Designing a small binder for the strand face of GldH

How does a small protein hold on to a surface that is both greasy and charged? That is the problem on this face of GldH, a gliding motility lipoprotein from Bacteroidota. Its strands put aromatic rings and isoleucines right beside carboxylates, and a binder that covers the former must also reckon with the latter. Every structure and outcome here is computed, with nothing measured at the bench.

The target sequence: MKKFLILVSLFTFLIVGCRKTENLISFHYFDKDIWKRFDFVQFSFNIKDTETEWDVWIIVEHTPAFEGRSLPLSIEMITPSGDSRILDLEAYLRSTKDGNYLGEAKEDYYVVKTLSFQGIRFNEKGICKFEIENYNHKYYTQGVKTLGIEFKRAE

The starting binder, of 88 residues: GRSFSVSLDTADYRVHAHLIPDDDDPDDPEDYILHAKFRPKANPDTLEILNVRFPADEDATIVVDLGGNTFTFTYDAGDDDDPLRLEQ

Predicted starting complex, target first:
Amino acid sequence: MKKFLILVSLFTFLIVGCRKTENLISFHYFDKDIWKRFDFVQFSFNIKDTETEWDVWIIVEHTPAFEGRSLPLSIEMITPSGDSRILDLEAYLRSTKDGNYLGEAKEDYYVVKTLSFQGIRFNEKGICKFEIENYNHKYYTQGVKTLGIEFKRAE
Amino acid sequence: GRSFSVSLDTADYRVHAHLIPDDDDPDDPEDYILHAKFRPKANPDTLEILNVRFPADEDATIVVDLGGNTFTFTYDAGDDDDPLRLEQ
Repeated sequence: MKKFLILVSLFTFLIVGCRKTENLISFHYFDKDIWKRFDFVQFSFNIKDTETEWDVWIIVEHTPAFEGRSLPLSIEMITPSGDSRILDLEAYLRSTKDGNYLGEAKEDYYVVKTLSFQGIRFNEKGICKFEIENYNHKYYTQGVKTLGIEFKRAE
Repeated sequence: GRSFSVSLDTADYRVHAHLIPDDDDPDDPEDYILHAKFRPKANPDTLEILNVRFPADEDATIVVDLGGNTFTFTYDAGDDDDPLRLEQ
């Protein structure tokens, strides 16, 4: 009885230690903080969990050199099954009311997280791809240091 | 200038397009760029992209033939609220 209970606790500990897919995150770093219009940024994630619902967050790290208040993005997700979804997303980096920076301040840049696809559950395992482009009015968008994608468990 | 978008989901393609003002040329500040993406459903790892630049004060029709499909974009310079249409 007591030895069996100890073994059950050890198995429970081992099972808990196998939670390796709770959050997925990846970053793209821009050369000289410049993002050319329509220059796609691609991310690939190997989906191994078909039970969890995910929220997908877009992370923008930008400097004060970014012109304007928002970054217009087009985000396409191609699921492991080959289905695709497109979302046009305005990532607000500064308040449109007073121009204040909205992101978490770092030494010389700001980190803004914007919710994109919400409540996603994948039907099959495999590669999920994201293709993200900006459709800003200028060909060169200055002051974009980093673009990231983070999967978080949906509530 | 404002941006506009249209989408069309057909048997063979998912199509998504933006109409975007082109502010990079100070000698020609009243142009639009049509940026259109055609993703074939049979091979979704491929992507066909069309970029067409045209004067914002002129009507335009752009006809695209892809894989036996014909897509027509219509730009109506006189419609400030809904200038871009996409039809198959």

Each trial mutates the best design so far, which we call the reference.

In trial 1, the binder is modified through Asp24→Phe, Ile33→Tyr and Lys37→Thr, and its predicted affinity falls sharply. In the reference, loop residue Asp24 hydrogen-bonds to the backbone of target Tyr139. On strand 3, Ile33 rests on target Phe38, while Lys37 lies against target Phe40 and pairs with Glu76 and Glu133. Threonine has neither lysine's reach nor its charge, but the variant has no reliable placement, so we cannot separate the three mutations.

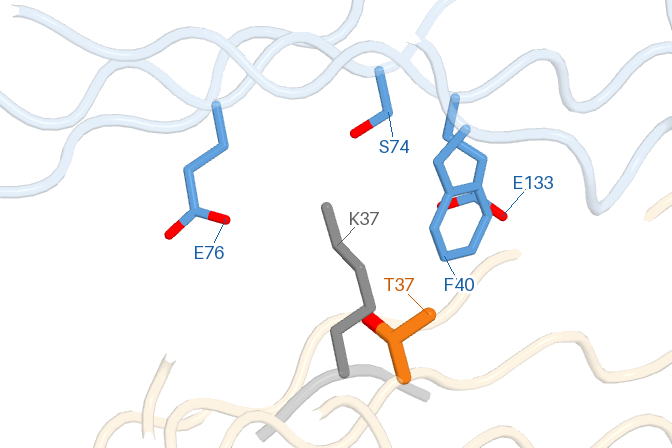
Lys37→Thr near target Phe40, Glu76 and Glu133, with the old side chain gray, the new one orange and target residues blue. Dashes in these pictures mark polar contacts in a single prediction; some don't hold up in repeat predictions, and the text doesn't count them.

Trial 2 sets Ser5→Pro, Arg14→Gln and Arg39→Ala against the reference, and modelled binding is far inferior, with no dependable pose. Ser5 on strand 1 normally hydrogen-bonds to target Asp88, and Arg14 on strand 2 pairs with target Asp83. Arg39 on strand 3 touches target Ile78 and forms salt bridges with Glu76 and Glu131. Removing positive charge opposite these acids is plausibly costly.

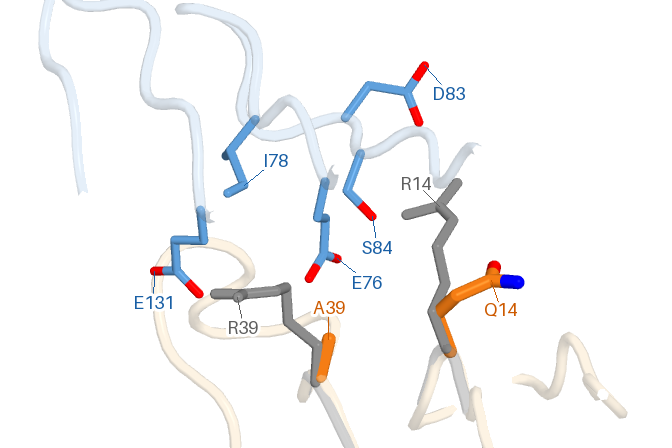
Arg39→Ala and Arg14→Gln, overlaid on the reference pose, with target Glu76, Ile78, Asp83 and Glu131.

Against the reference, trial 3's His16→Gly and Arg39→Leu likely lose heavily on binding. His16, on strand 2, covers target Ile86 and hydrogen-bonds to Asp88, and glycine can do neither. Leucine might replace arginine's contact with Ile78 but offers the glutamates nothing. The model cannot settle on a complex.

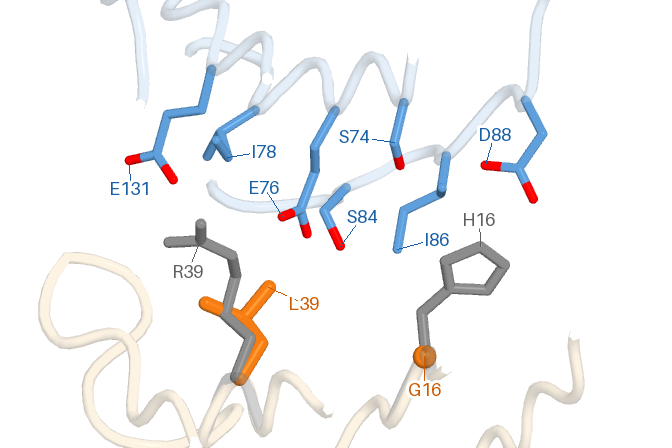
Arg39→Leu and His16→Gly, overlaid on the reference pose, with target Glu76, Ile86, Asp88 and Glu131.

Trial 4 brings Pro21→Ile, Arg39→Asn and Leu47→Val, and per the model, binding moves steeply downward, leaving the pose uncertain. In the reference, Pro21 ends strand 2 against target His137, and loop residue Leu47 leans on target Phe40. Asparagine is polar, but short and neutral. These repeated losses suggest that position 39 needs length and charge, although it never changes alone.

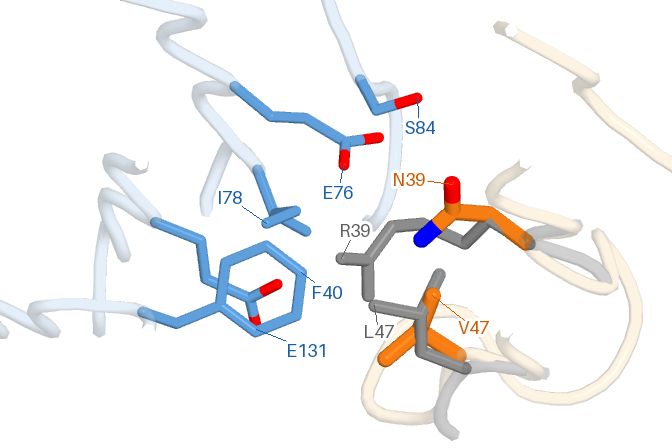
Arg39→Asn and Leu47→Val, overlaid on the reference pose, with target Phe40, Glu76 and Glu131.

In trial 5, the binder with Gly1→Asp, Leu47→Pro and Leu84→Phe roughly matches the reference in predicted binding. Neither new side chain at 1 or 84 keeps in contact with the target. Pro47 gives up target Phe40 and only grazes Glu131, while binder His35 gains contact with target Tyr135. Leucine at 47 seems dispensable, but we keep the reference.

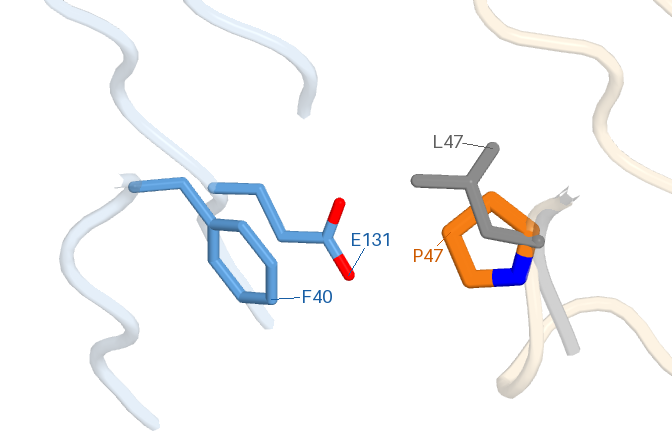
Leu47→Pro beside target Phe40 and Glu131.

Judged against the reference, trial 6's His18→Trp, Asp23→Asn and Asp24→Met confer diminished binding in the model. On strand 2, tryptophan preserves histidine's hydrogen bond to target Asp88 and its contact with Tyr135, and also reaches Ser74. The loop, though, loosens. Asn23 loses the backbone hydrogen bond to target His137, and Met24 loses the one to Tyr139. Binder Lys37 also lets go of Glu133. The loop may be responsible, but the bulkier ring could contribute.

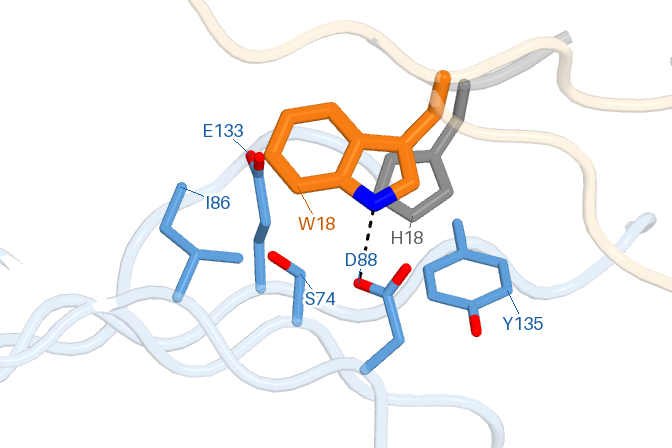
His18→Trp among target Ser74, Asp88 and Tyr135.

In trial 7, the binder is changed through His16→Leu, Lys37→Tyr and Asp45→Gln, and its expected affinity plunges, with no trustworthy pose. Leucine cannot hydrogen-bond to target Asp88, tyrosine brings no charge to Glu76 and Glu133, and glutamine cannot keep the salt bridge from loop residue Asp45 to target Lys129. Any of these could matter.

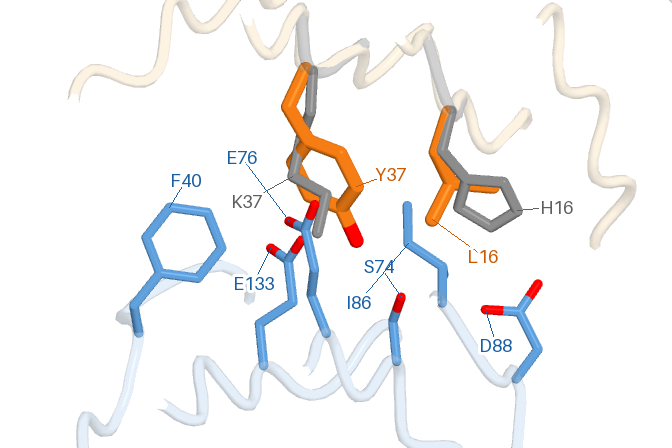
Lys37→Tyr and His16→Leu, overlaid on the reference pose, with target Phe40, Glu76, Asp88 and Glu133.

Trial 8 compares His16→Met and Ile20→Trp with the reference, and computed binding is much poorer. Methionine, like glycine and leucine, lacks histidine's hydrogen bond to Asp88. Ile20, on strand 2, nestles among target Phe38, Tyr135 and His137, where tryptophan may be too large. With no credible placement, both explanations remain inferences.

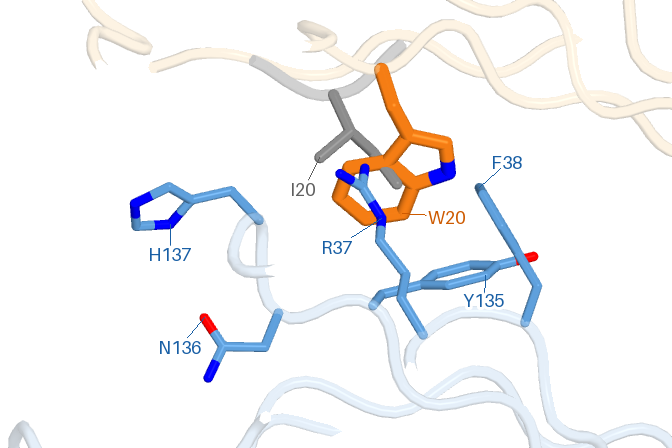
Ile20→Trp near target Phe38, Tyr135 and His137.

Against the reference, trial 9's Arg14→Pro likely ties on binding. The salt bridge to target Asp83 disappears, the binder shifts, and Ser5 and His16 lose their hydrogen bonds to Asp88, while His35 picks up target Tyr135. So Arg14 looks replaceable, which points toward the other mutations in trial 2. It also cautions us that the His16 hydrogen bond alone may not explain the earlier losses. The reference stays.

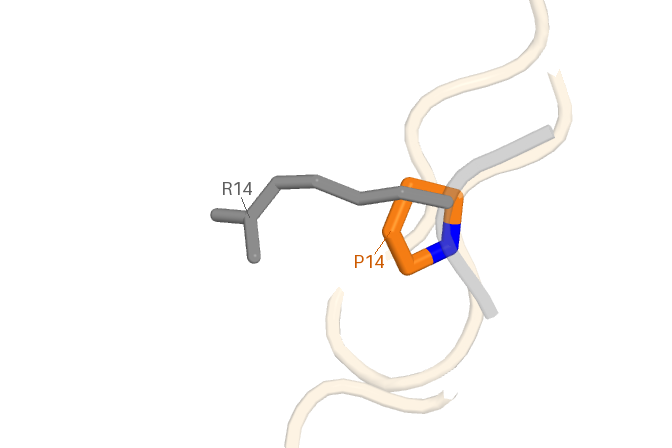
Arg14→Pro, with the old binder overlaid on the new pose and no target residue near enough to draw.

Trial 10 combines His18→Ile, Lys37→Tyr and Pro44→Gly, and per the model, binding drops a long way, with no convincing complex. Isoleucine cannot make His18's hydrogen bond to Asp88, and glycine probably loosens the loop where Pro44 meets target Gly82. Once again, a large loss accompanies the removal of Lys37 from beside the target's glutamates, though always alongside other mutations.

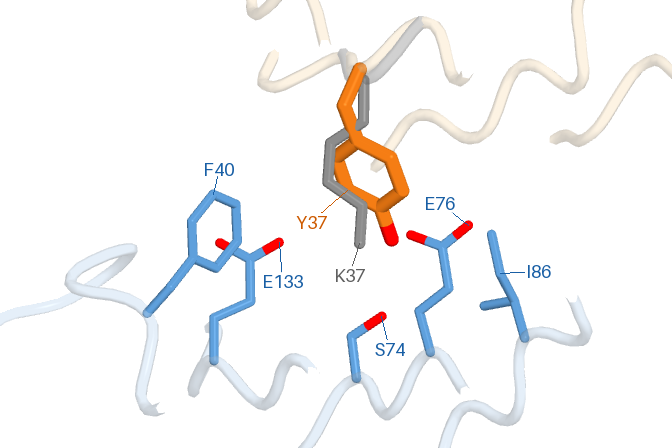
Lys37→Tyr, overlaid on the reference pose, with target Phe40, Glu76 and Glu133.

In trial 11, the binder with Arg2→Gly and Asp23→Ser is predicted to outbind the reference. Position 2 has no lasting target contact before or after. Ser23 keeps the backbone-to-backbone hydrogen bond with target His137 and adds another from its backbone to that residue, while binder Ile20 trades His137 for target Arg37. A small side chain may help the loop settle, although Gly2 could share the credit. Both mutations enter the reference.

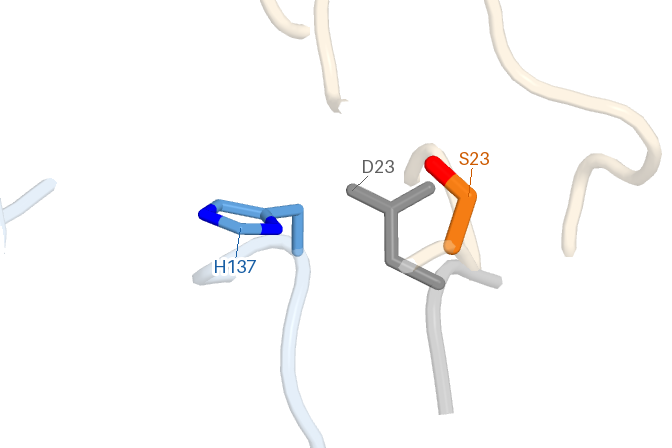
Asp23→Ser beside target His137.

Judged against this new reference, trial 12's Ser3→Thr, Asp31→Leu and Arg53→Leu confer improved predicted binding. Thr3, near the amino terminus, touches target Tyr135 as serine did, and position 31 on strand 3 stays off the target. Arg53, on strand 4, sat close to target Arg37, so leucine may relieve a repulsion between like charges. No variant isolates that effect, and we carry all three forward.

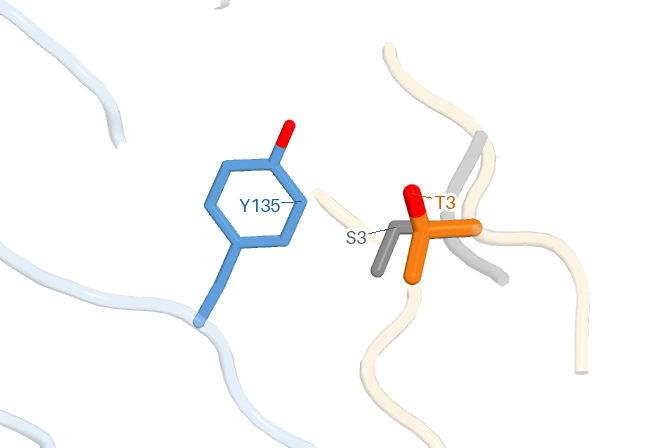
Ser3→Thr against target Tyr135.

In trial 13, the binder is altered through Ser23→Arg, and its modelled affinity falls. The backbone hydrogen bonds to target His137 vanish, arginine only brushes that residue, and the pose moves. This mutation stands alone, so serine is clearly favored over arginine here, perhaps because a long cation sits poorly near the target's His137 and Lys138.

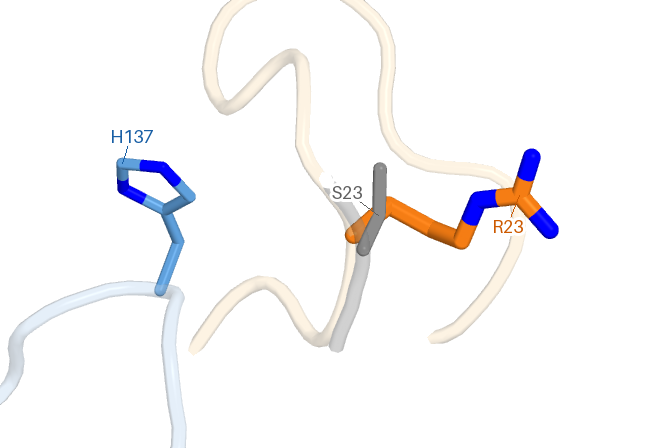
Ser23→Arg beside target His137.

Trial 14 sets Arg14→Asp, Asp22→Leu and Ile49→Asn against the reference, and predicted binding is far inferior, with no secure pose. Arg14 by now hydrogen-bonds to target Ser84. Since proline was tolerated there, any harm from aspartate more likely reflects its charge near target Asp83. Meanwhile, Leu22 forfeits a loop salt bridge to target Arg37, and Asn49 puts a polar group where strand 4 covered target Phe40.

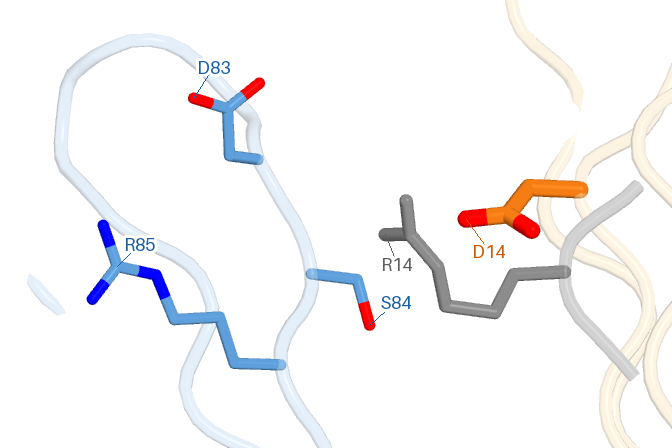
Arg14→Asp near target Asp83, Ser84 and Arg85.

Against the reference, trial 15's Pro44→Val likely wins on binding. Proline lay against target Gly82, which has no side chain, whereas valine meets Ile78. Binder Lys37 also gains a hydrogen bond to target Ser74. The gain belongs to this single mutation, plausibly because two branched hydrocarbon side chains now pack together. Val44 joins the reference.

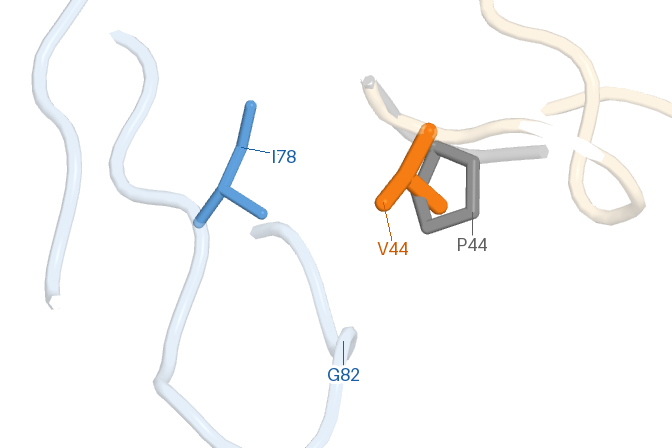
Pro44→Val with target Ile78 and Gly82.

Trial 16 makes Thr3→Gln, and per the model, binding moves neither up nor down. Glutamine keeps the contact with target Tyr135 and reaches Glu90 for a hydrogen bond, but binder Lys37 loses its bond to Ser74. These may offset each other, and an exposed hydrogen bond often adds little over one to water. Threonine stays.

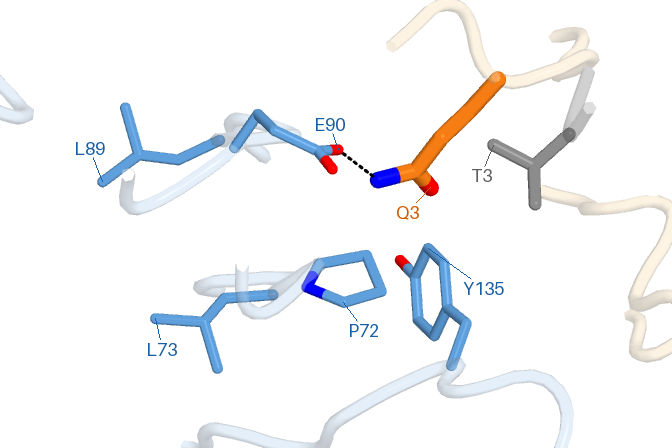
Thr3→Gln, with the old binder overlaid on the new pose, near target Pro72, Glu90 and Tyr135.

In trial 17, the binder with Thr3→Asn, Ile20→Asn and Leu47→Lys is expected to outbind the reference. Asn3 only skims the target. Asn20 keeps isoleucine's contact with target Phe38 and adds hydrogen bonds to Arg37 and the backbone of Tyr135 and Asn136. Lys47 still lies on target Phe40 and now pairs with Glu131. As the pose shifts, binder Lys37 regains its salt bridge to Glu76, His18 releases Asp88, and Ser23 loses its backbone-to-backbone bond. Asn20 and Lys47 look like the contributors, though neither is tested alone. All three are kept.

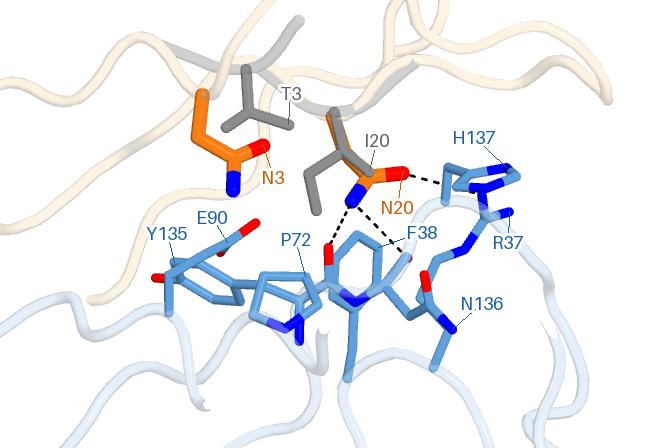
Ile20→Asn and Thr3→Asn, with target Arg37, Phe38, Glu90, Tyr135 and Asn136.

That variant is the best overall, with a confidently modelled interface and predicted binding far above that of the start. It carries Arg2→Gly, Ser3→Asn, Ile20→Asn, Asp23→Ser, Asp31→Leu, Pro44→Val, Leu47→Lys and Arg53→Leu.

Its sequence: GGNFSVSLDTADYRVHAHLNPDSDDPDDPELYILHAKFRPKANVDTKEILNVLFPADEDATIVVDLGGNTFTFTYDAGDDDDPLRLEQ

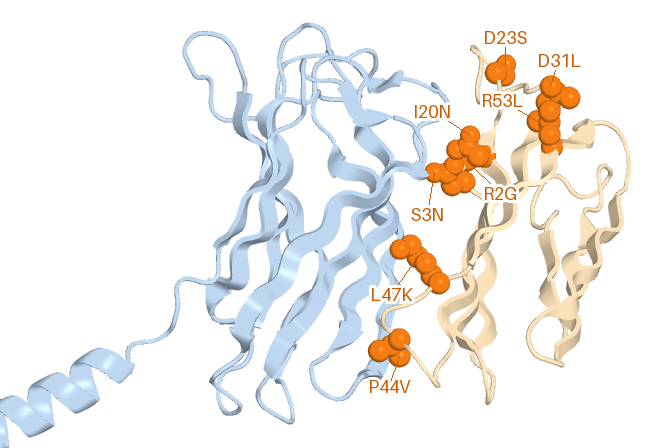
The final complex, with the target pale blue, the binder pale orange and the mutated side chains as orange spheres.

So what does this target want? The predictions favor long, positive side chains at binder positions 37, 39 and probably 47, whose hydrocarbon stems cover target Phe40 or Ile78 while their tips meet Glu76 or Glu131. They favor retaining His16, His18 and His35 over the stretch around target Ile86, Asp88, Glu133 and Tyr135, and branched hydrophobic residues at 33, 44 and 49 against Phe38, Ile78 and Phe40. At the target's loops, they favor a compact hydrogen-bonding residue at 20 and a small one at 23, with Asp22 facing Arg37, while Asp45 pairs with Lys129 across the site. Positions 3 and 14 are more forgiving.

The predictions argue against arginine at 23 and, less certainly because those mutations came in groups, against neutralizing 37 or 39, replacing His16, crowding position 20, or placing like charges together at 14 or 53.